Biochemist: The target is a DUF7793 domain-containing protein from Arthrobacter: MVDSAVPIPDETATAADDCVSEPRESHAEVYQDDGHVTIVLPAGEVITGGIAAQAAKEFEGLAGTGFSPLLLELTGVESLTRTARKIFGAARNASAVAVVGSSQVDRVIANFLLGGDLPPCPTRYFSSKSDALNWLRGKAR

The starting binder is this nanobody: DVQLQESGGGLVQAGGSLRLSCAASGSISDFHQMGWWRQAPGKEREFVARIFSWGTTNLADSVKGRFTISIDSAENTLALQMNRLKPEDTAVYYCFALGESEYWGQGTQVTVSS

The predicted pose of the binder on its target:
């Protein structure tokens, strides 16, 4: 055996630097909610085709063979790419889409999204999540 | 930077079949969507078929039951099988891929004679 020294593990650090060795890749949160599916786009991020594809795939998984109302929260995103818009516009399992933002920047980004090809279902922007949910409830029946 | 090359177009009699292929310069597993659009003389380019990276496909109503879209992983190609061709299917067919950008092929002519 060589005279190798075994290094001490570096766990002397306090909680502030503990073990986050890989940053999480940006992704949308997609989950079944009461009467609809919710997609939360990552705030502060450019919404790329990859993020849109991940969200679309997970939405299709939750909607199954049917149709589901969709709440799309884009509050606080940095921007939306043309490829992301195209992927969202190709969705075919949504019965209605409510897009939610809060700022004027969010409204501009939502207008960019809504100016492209849209799913064949009612789609509308809201600056209030509660208004969006009320509208979705009326469409979902 | 991604190159798409269509092949398999040509002249065919009504009722016949053709198979279009589209080769990509990169791995086609890196695209979120691939598909086929077509453009007849004097008309706008129209959607024919698409396939998403997770396997879901969509076809235009005018080709459902006659056309099939698929990925050939071994050949790294997108394919469009076109059966029971009609004169109305005459067009230039374009391969499309969606990754971080949109990519289009140069097109391949399909002509269906009566």
């Amino acid at each position: 055996m060589v005279d190798s020294a075994v290094p001490i593990p570096d766990e002397t650090a306090t909680a502030a630097d503990d073990c986050v060795s890989e940053p999480r890749e940006s992704h949308a949160e997609v989950y079944q909610d009461d009467g609809h599916v919710t997609i939360v786009l990552p705030a502060g991020e450019v919404i790329t085709g990859g993020i849109a594809a991940q969200a679309a795939k997970e939405f299709e998984g939750l909607a199954g063979t049917g149709f589901s109302p969709l709440l799309l929260e884009l509050t606080g995103v940095e921007s939306l790419t043309r490829t992301a818009r195209k992927i969202f516009g190709a969705a075919r399992n949504a019965s209605a889409v409510a897009v939610v933002g809060s700022s004027q920047v969010d409204r501009v980004i939502a207008n960019f999204l809504l100016g492209g090809d849209l799913p064949p279902c009612p789609t509308r922007y809201f600056s209030s999540k509660s208004d969006a949910l009320n509208w979705l409830r009326g469409k979902a029946r | 930077d991604v190159q798409l090359q269509e092949s398999g177009g040509g002249l065919v009699q009504a009722g016949g079949s053709l198979r279009l292929s589209c080769a990509a310069s990169g791995s086609i597993s890196d695209f979120h969507q691939m598909g086929w659009w077509r453009q007849a003389p004097g008309k706008e380019r129209e959607f024919v078929a698409r396939i998403f990276s997770w396997g879901t496909t969509n076809l235009a109503d005018s080709v459902k039951g006659r056309f099939t879209i698929s990925i050939d992983s071994a050949e790294n190609t997108l394919a469009l099988q076109m059966n029971r061709l009609k004169p109305e299917d005459t067009a230039v067919y374009y391969c499309f891929a969606l990754g971080e950008s949109e990519y289009w092929g140069q097109g391949t002519q399909v002509t269906v004679s009566s």

Structural biologist: Every structure and outcome here is computed rather than measured, with each design judged at its predicted interface.

Biochemist: Numbering sequentially along each chain, binder N58 in CDR2 only grazes target A90 and R92. True or false: N58→H changes predicted binding very little.

Structural biologist: False; predicted binding improves. The histidine rests against R92 in a target loop, probably because its ring offers the arginine a broader surface than the amide does. This variant becomes the current lead.

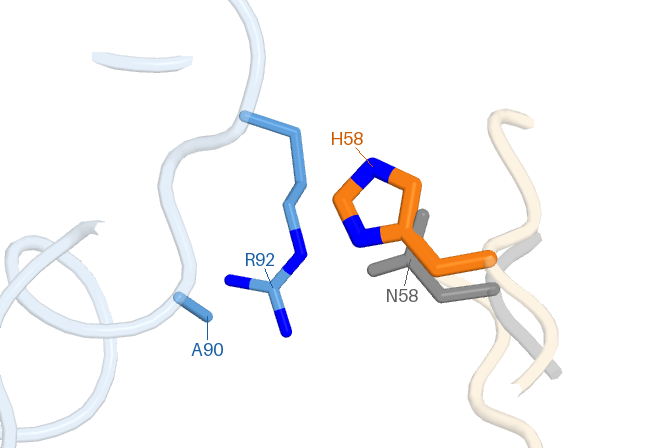
N58→H beside target A90 and R92, with the old side chain gray, the new one orange and target residues blue. Dashes in these pictures mark polar contacts in a single prediction; only those that persist from model to model count as bonds in the text.

Biochemist: Binder R50 in CDR2 lies against target A90, close to the like charge of target R92. Would R50→D hurt the binder's grip?

Structural biologist: Yes, modelled binding weakens greatly. Aspartate removes the like-charge pairing but hardly reaches A90. Arginine's reach seems to be worth more than any repulsion costs.

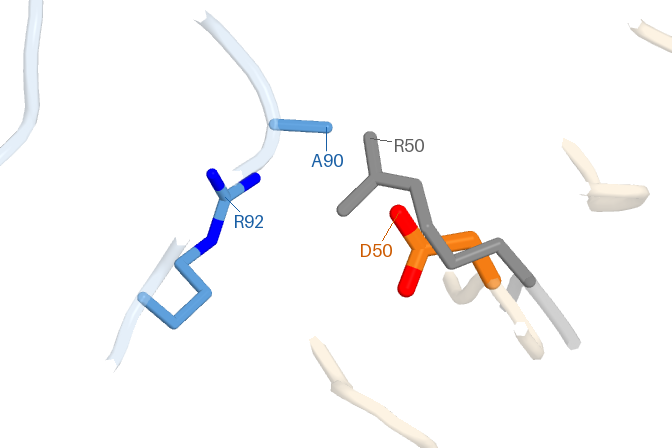
R50→D with target A90 and R92.

Biochemist: Binder S53 in CDR2 has no consistent contact with the target. With S53→L, would you call the result a stronger or weaker binder?

Structural biologist: Much weaker, by prediction, and without a reliable bound position. No lost contact explains this, though the bulky leucine might crowd or reshape the loop.

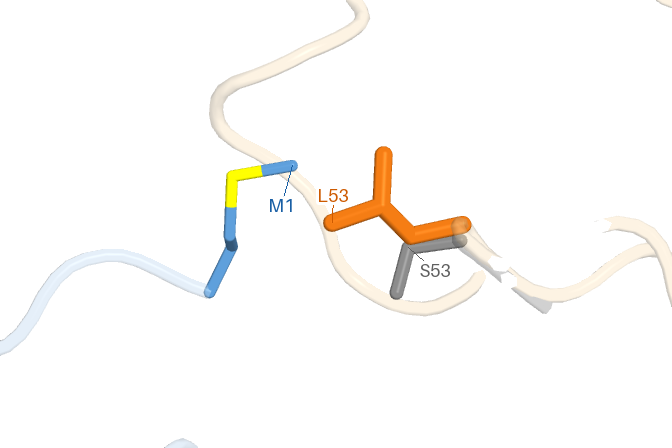
S53→L overlaid on the earlier design's pose, with target M1.

Biochemist: In CDR3, binder G99 just brushes target T83. True or false: compared with the current lead, G99→S makes little difference.

Structural biologist: False; computed binding improves. S99 makes a backbone hydrogen bond to T83, and neighbouring binder E100 now leans on target T48. Serine is less flexible than glycine, so it may steady the loop in a shape that fits. The current lead now carries H58 and S99.

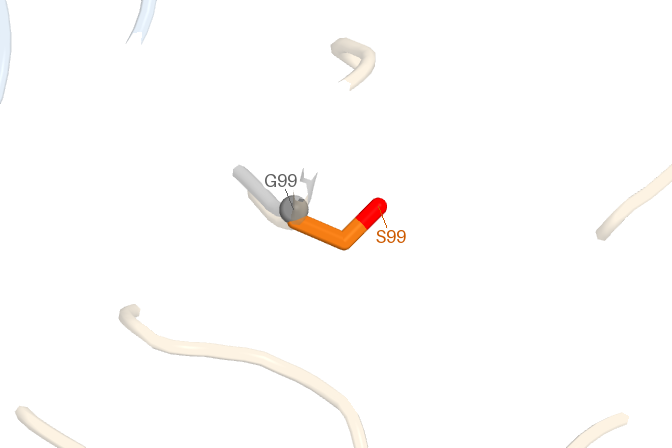
Close-up of G99→S in the binder.

Biochemist: Binder W54 in CDR2 covers target A53, A56, K57 and E60, and hydrogen-bonds to E60. Would W54→D loosen the binder's hold?

Structural biologist: Yes, it is predicted to weaken binding severely, leaving no dependable pose. Aspartate probably covers too little of this helix, and it would bring a negative charge near E60.

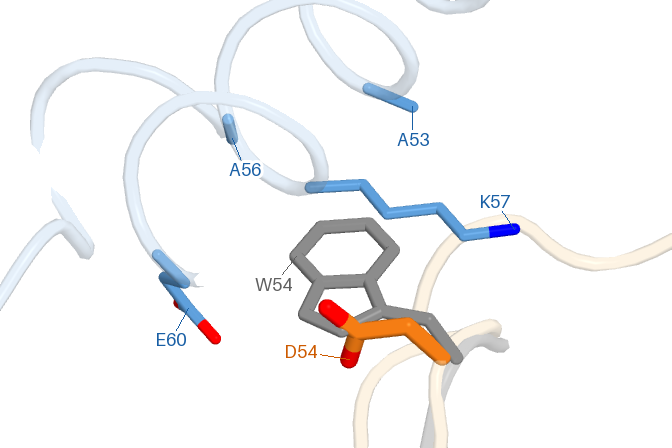
W54→D overlaid on the earlier pose, with target A53, A56, K57 and E60.

Biochemist: Binder H58 rests on target R92. Does H58→D give a stronger or weaker binder?

Structural biologist: Far weaker in the model. Aspartate forms a salt bridge with R92, but binder L98 in CDR3 loses its packing against target I87. An exposed charge pair competes with water and may not repay the lost packing.

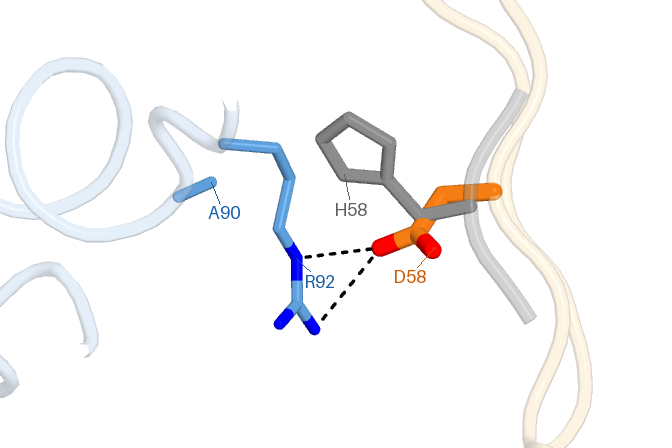
H58→D with target A90 and R92.

Biochemist: Binder F52 in CDR2 sits against target A90. True or false: F52→G leaves binding much as it is.

Structural biologist: False; predicted binding deteriorates sharply, and the binder's placement becomes uncertain. Glycine removes the side chain and frees the backbone, which likely leaves a gap and a looser CDR2.

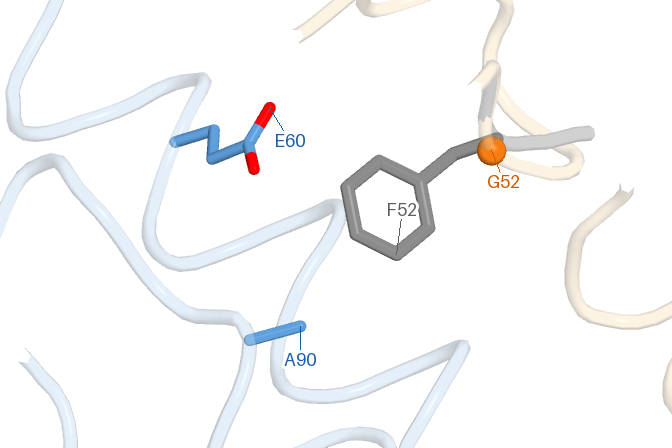
F52→G overlaid on the earlier pose, with target E60 and A90.

Biochemist: Binder W54 spans the target helix from A53 to E60. Would W54→I hurt the grip?

Structural biologist: Yes, a large loss is expected, and no convincing complex emerges. Isoleucine is hydrophobic but has neither a flat ring nor a side-chain hydrogen-bond donor, suggesting that greasiness alone is insufficient here.

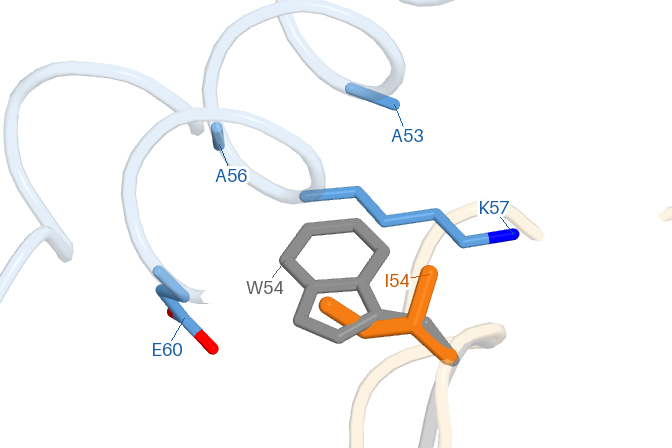
W54→I overlaid on the earlier pose, with target A53, A56, K57 and E60.

Biochemist: Binder T56 in CDR2 touches target E60 and hydrogen-bonds to it. If T56→V were made, would the binder be stronger or weaker?

Structural biologist: Much weaker, as computed. Valine only skims E60. It is close to threonine in shape but has a methyl in place of the hydroxyl, which points to the hydrogen bond as the important loss.

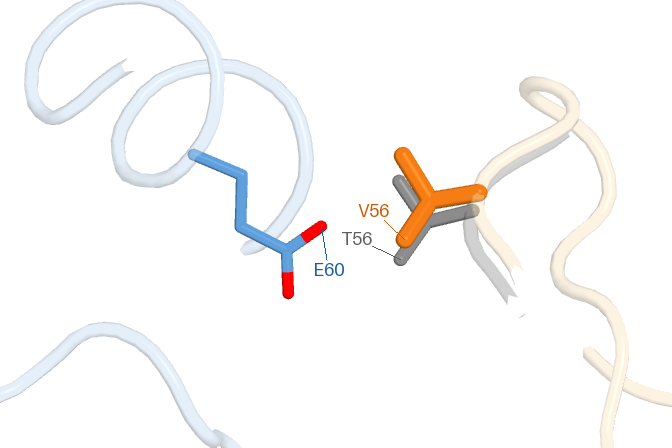
T56→V with target E60.

Biochemist: In CDR1, binder H32 nestles against target G49, A53 and I87 and hydrogen-bonds to the backbone of G50. True or false: H32→D hardly affects binding.

Structural biologist: False; modelled binding falls steeply, with no trustworthy pose. Histidine seems suited to this patch because its ring can cover nonpolar surface while bonding to the backbone. Aspartate would cover less and put a charge against that surface.

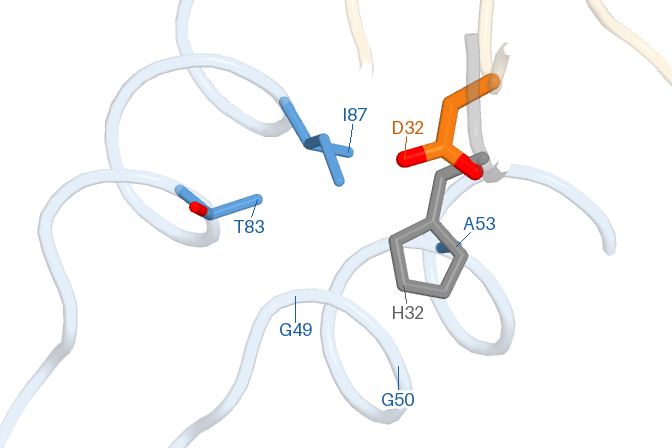
H32→D with target G49, G50, A53, T83 and I87.

Biochemist: Binder T56 has both packing and a hydrogen bond with target E60. Would T56→L weaken the hold?

Structural biologist: Yes, greatly, according to the prediction. Leucine still presses against E60, but the hydrogen bond is gone. Nonpolar contact with a glutamate is apparently a poor substitute.

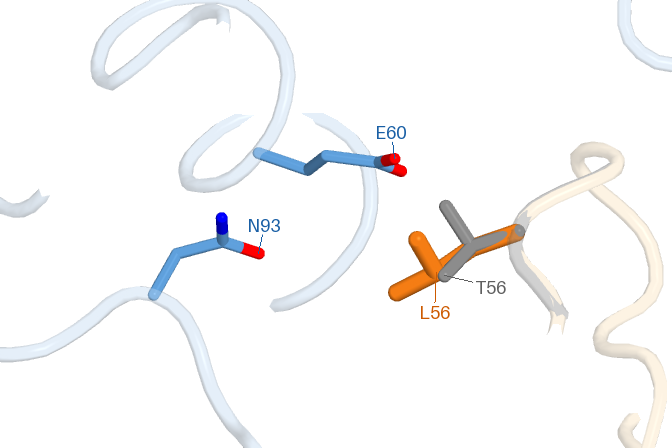
T56→L with target E60 and N93, the old binder overlaid on the new pose.

Biochemist: And with T56→K, at that same hydrogen bond to target E60, is the binder stronger or weaker?

Structural biologist: Predicted to be far weaker, with no settled binding position. Lysine could in principle pair with glutamate, but it is probably too long and flexible for a spacing that suits threonine's hydroxyl.

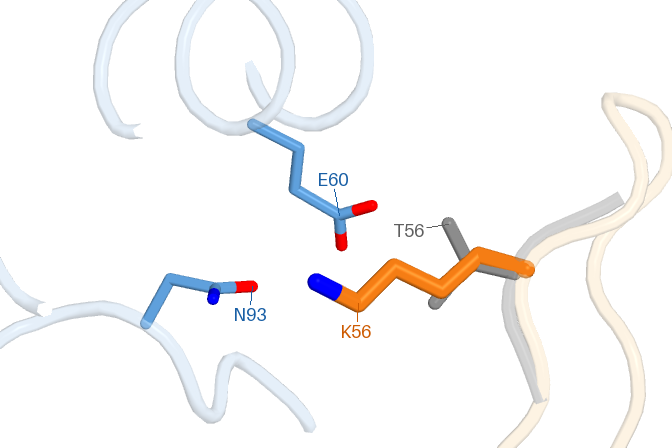
T56→K overlaid on the earlier pose, with target E60 and N93.

Biochemist: Binder W54 hydrogen-bonds to target E60 while lying along the helix. True or false: W54→Q changes binding very little.

Structural biologist: False; computed binding deteriorates badly, and the pose is unreliable. Glutamine can donate a hydrogen bond, so a donor without the broad ring system appears to be inadequate.

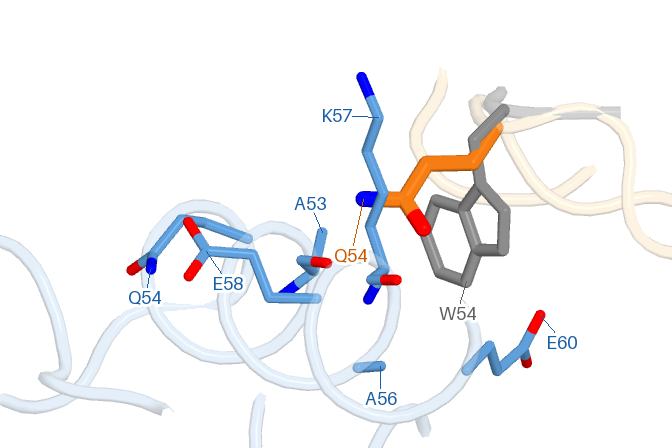
W54→Q overlaid on the earlier pose, with target A53, Q54, A56, K57, E58 and E60.

Biochemist: Would W54→H, changing the binder ring that covers target A53, A56, K57 and E60, hurt the grip?

Structural biologist: Yes, the expected loss is large, and the binder finds no clear placement. Histidine is both aromatic and a donor, but its single ring likely cannot cover the helix and reach E60 at once.

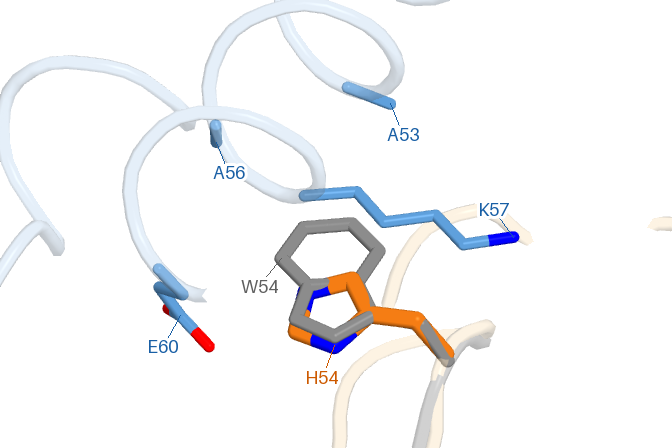
W54→H overlaid on the earlier pose, with target A53, A56, K57 and E60.

Biochemist: With W54→A, facing those same target residues, would you call the binder stronger or weaker?

Structural biologist: Much weaker in the prediction, which gives no firm pose. A lone methyl group presumably leaves most of that helical surface uncovered, and it cannot hydrogen-bond to E60.

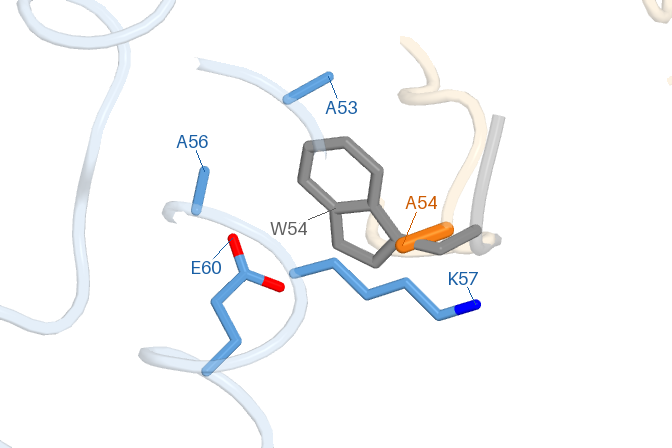
W54→A overlaid on the earlier pose, with target A53, A56, K57 and E60.

Biochemist: The contacts of binder W54 include the charged target residues K57 and E60. True or false: W54→R has little effect on binding.

Structural biologist: False; modelled binding drops heavily, and the arrangement of the complex is uncertain. Arginine might pair with E60, but it would put a positive charge near K57, and its flexible chain probably mimics the rigid indole poorly.

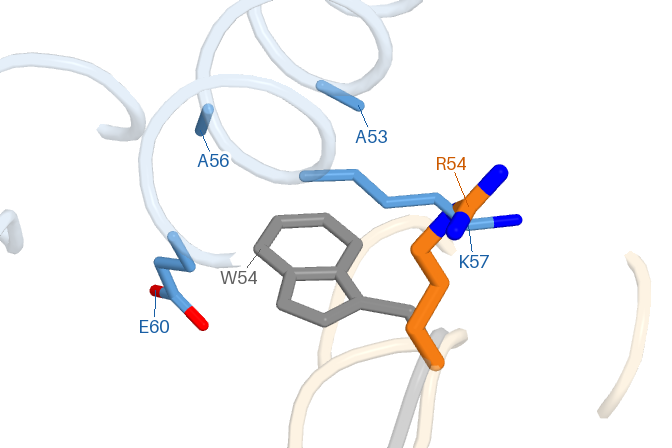
W54→R overlaid on the earlier pose, with target A53, A56, K57 and E60.

Biochemist: Binder F52 leans on target A90. Would F52→H loosen the grip?

Structural biologist: Yes, predicted binding weakens, though less than with glycine. Histidine makes only glancing contact with target E60 and A90. Its smaller, more polar ring may fill the space only partly.

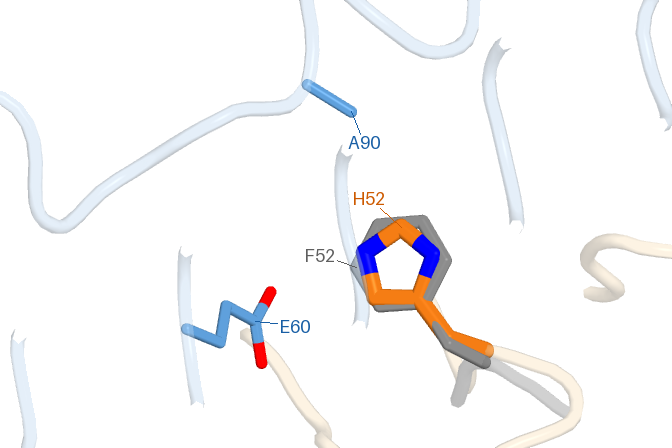
F52→H with target E60 and A90.

Biochemist: If F52→M were made at that contact with target A90, would the binder be stronger or weaker?

Structural biologist: Stronger, as modelled, and this variant becomes the current lead. M52 has no persistent target contact, so its contacts don't explain the gain. A flexible nonpolar chain may help the neighbouring binder residues settle.

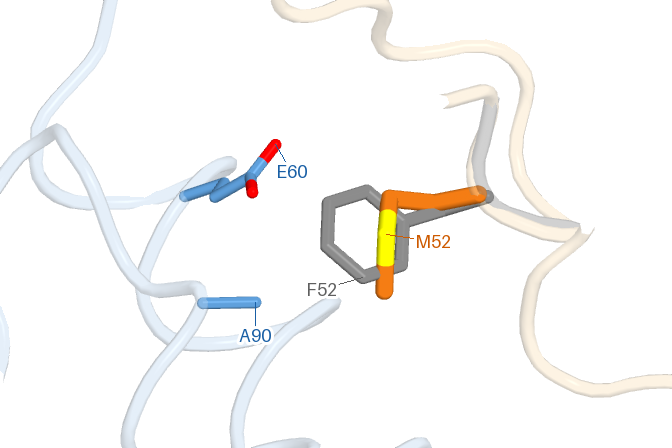
F52→M with target E60 and A90.

Biochemist: Which design ranks highest overall?

Structural biologist: The one with N58→H + G99→S + F52→M, predicted to bind far better than the start and with a confidently modelled interface: DVQLQESGGGLVQAGGSLRLSCAASGSISDFHQMGWWRQAPGKEREFVARIMSWGTTHLADSVKGRFTISIDSAENTLALQMNRLKPEDTAVYYCFALSESEYWGQGTQVTVSS

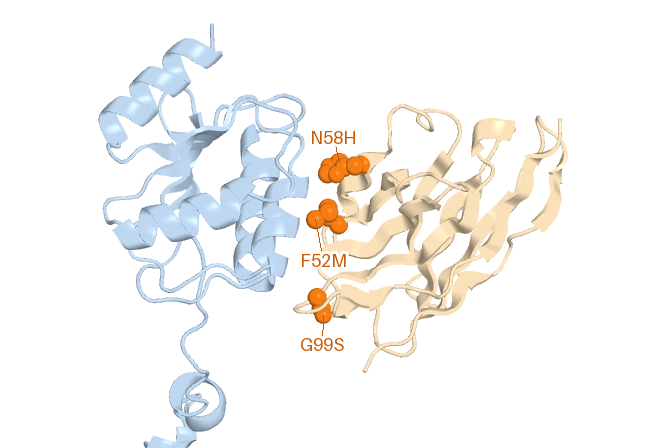
The whole final complex, with the target pale blue, the binder pale orange and the side chains that differ from the start as orange spheres.

Biochemist: What does this target want from a binder?

Structural biologist: The predictions favor rings laid over its helical surface, together with well-placed hydrogen bonds. Binder W54 covers target A53, A56, K57 and E60, and no replacement tried comes close. Binder T56 supplies a short hydroxyl-bearing side chain for E60, while H32 covers target G49, A53 and I87 and bonds to the G50 backbone.

Around those, they favor the long R50 against target A90, histidine at binder position 58 against target R92, a sizeable nonpolar residue at binder 52, preferably methionine, and serine over leucine at 53.

In CDR3, they favor serine over glycine at 99, with its backbone bond to target T83. In the final model, binder L98 lies on target T83, K86 and I87, binder E100 touches target T48 and hydrogen-bonds with G49, G50 and T83, and binder E102 forms a salt bridge with target K86. No variant tests those three binder positions.

The predictions argue against shrinking the rings at binder 32 and 54, removing the hydroxyl at 56, or giving up a close fit merely to place an opposite charge beside target E60 or R92.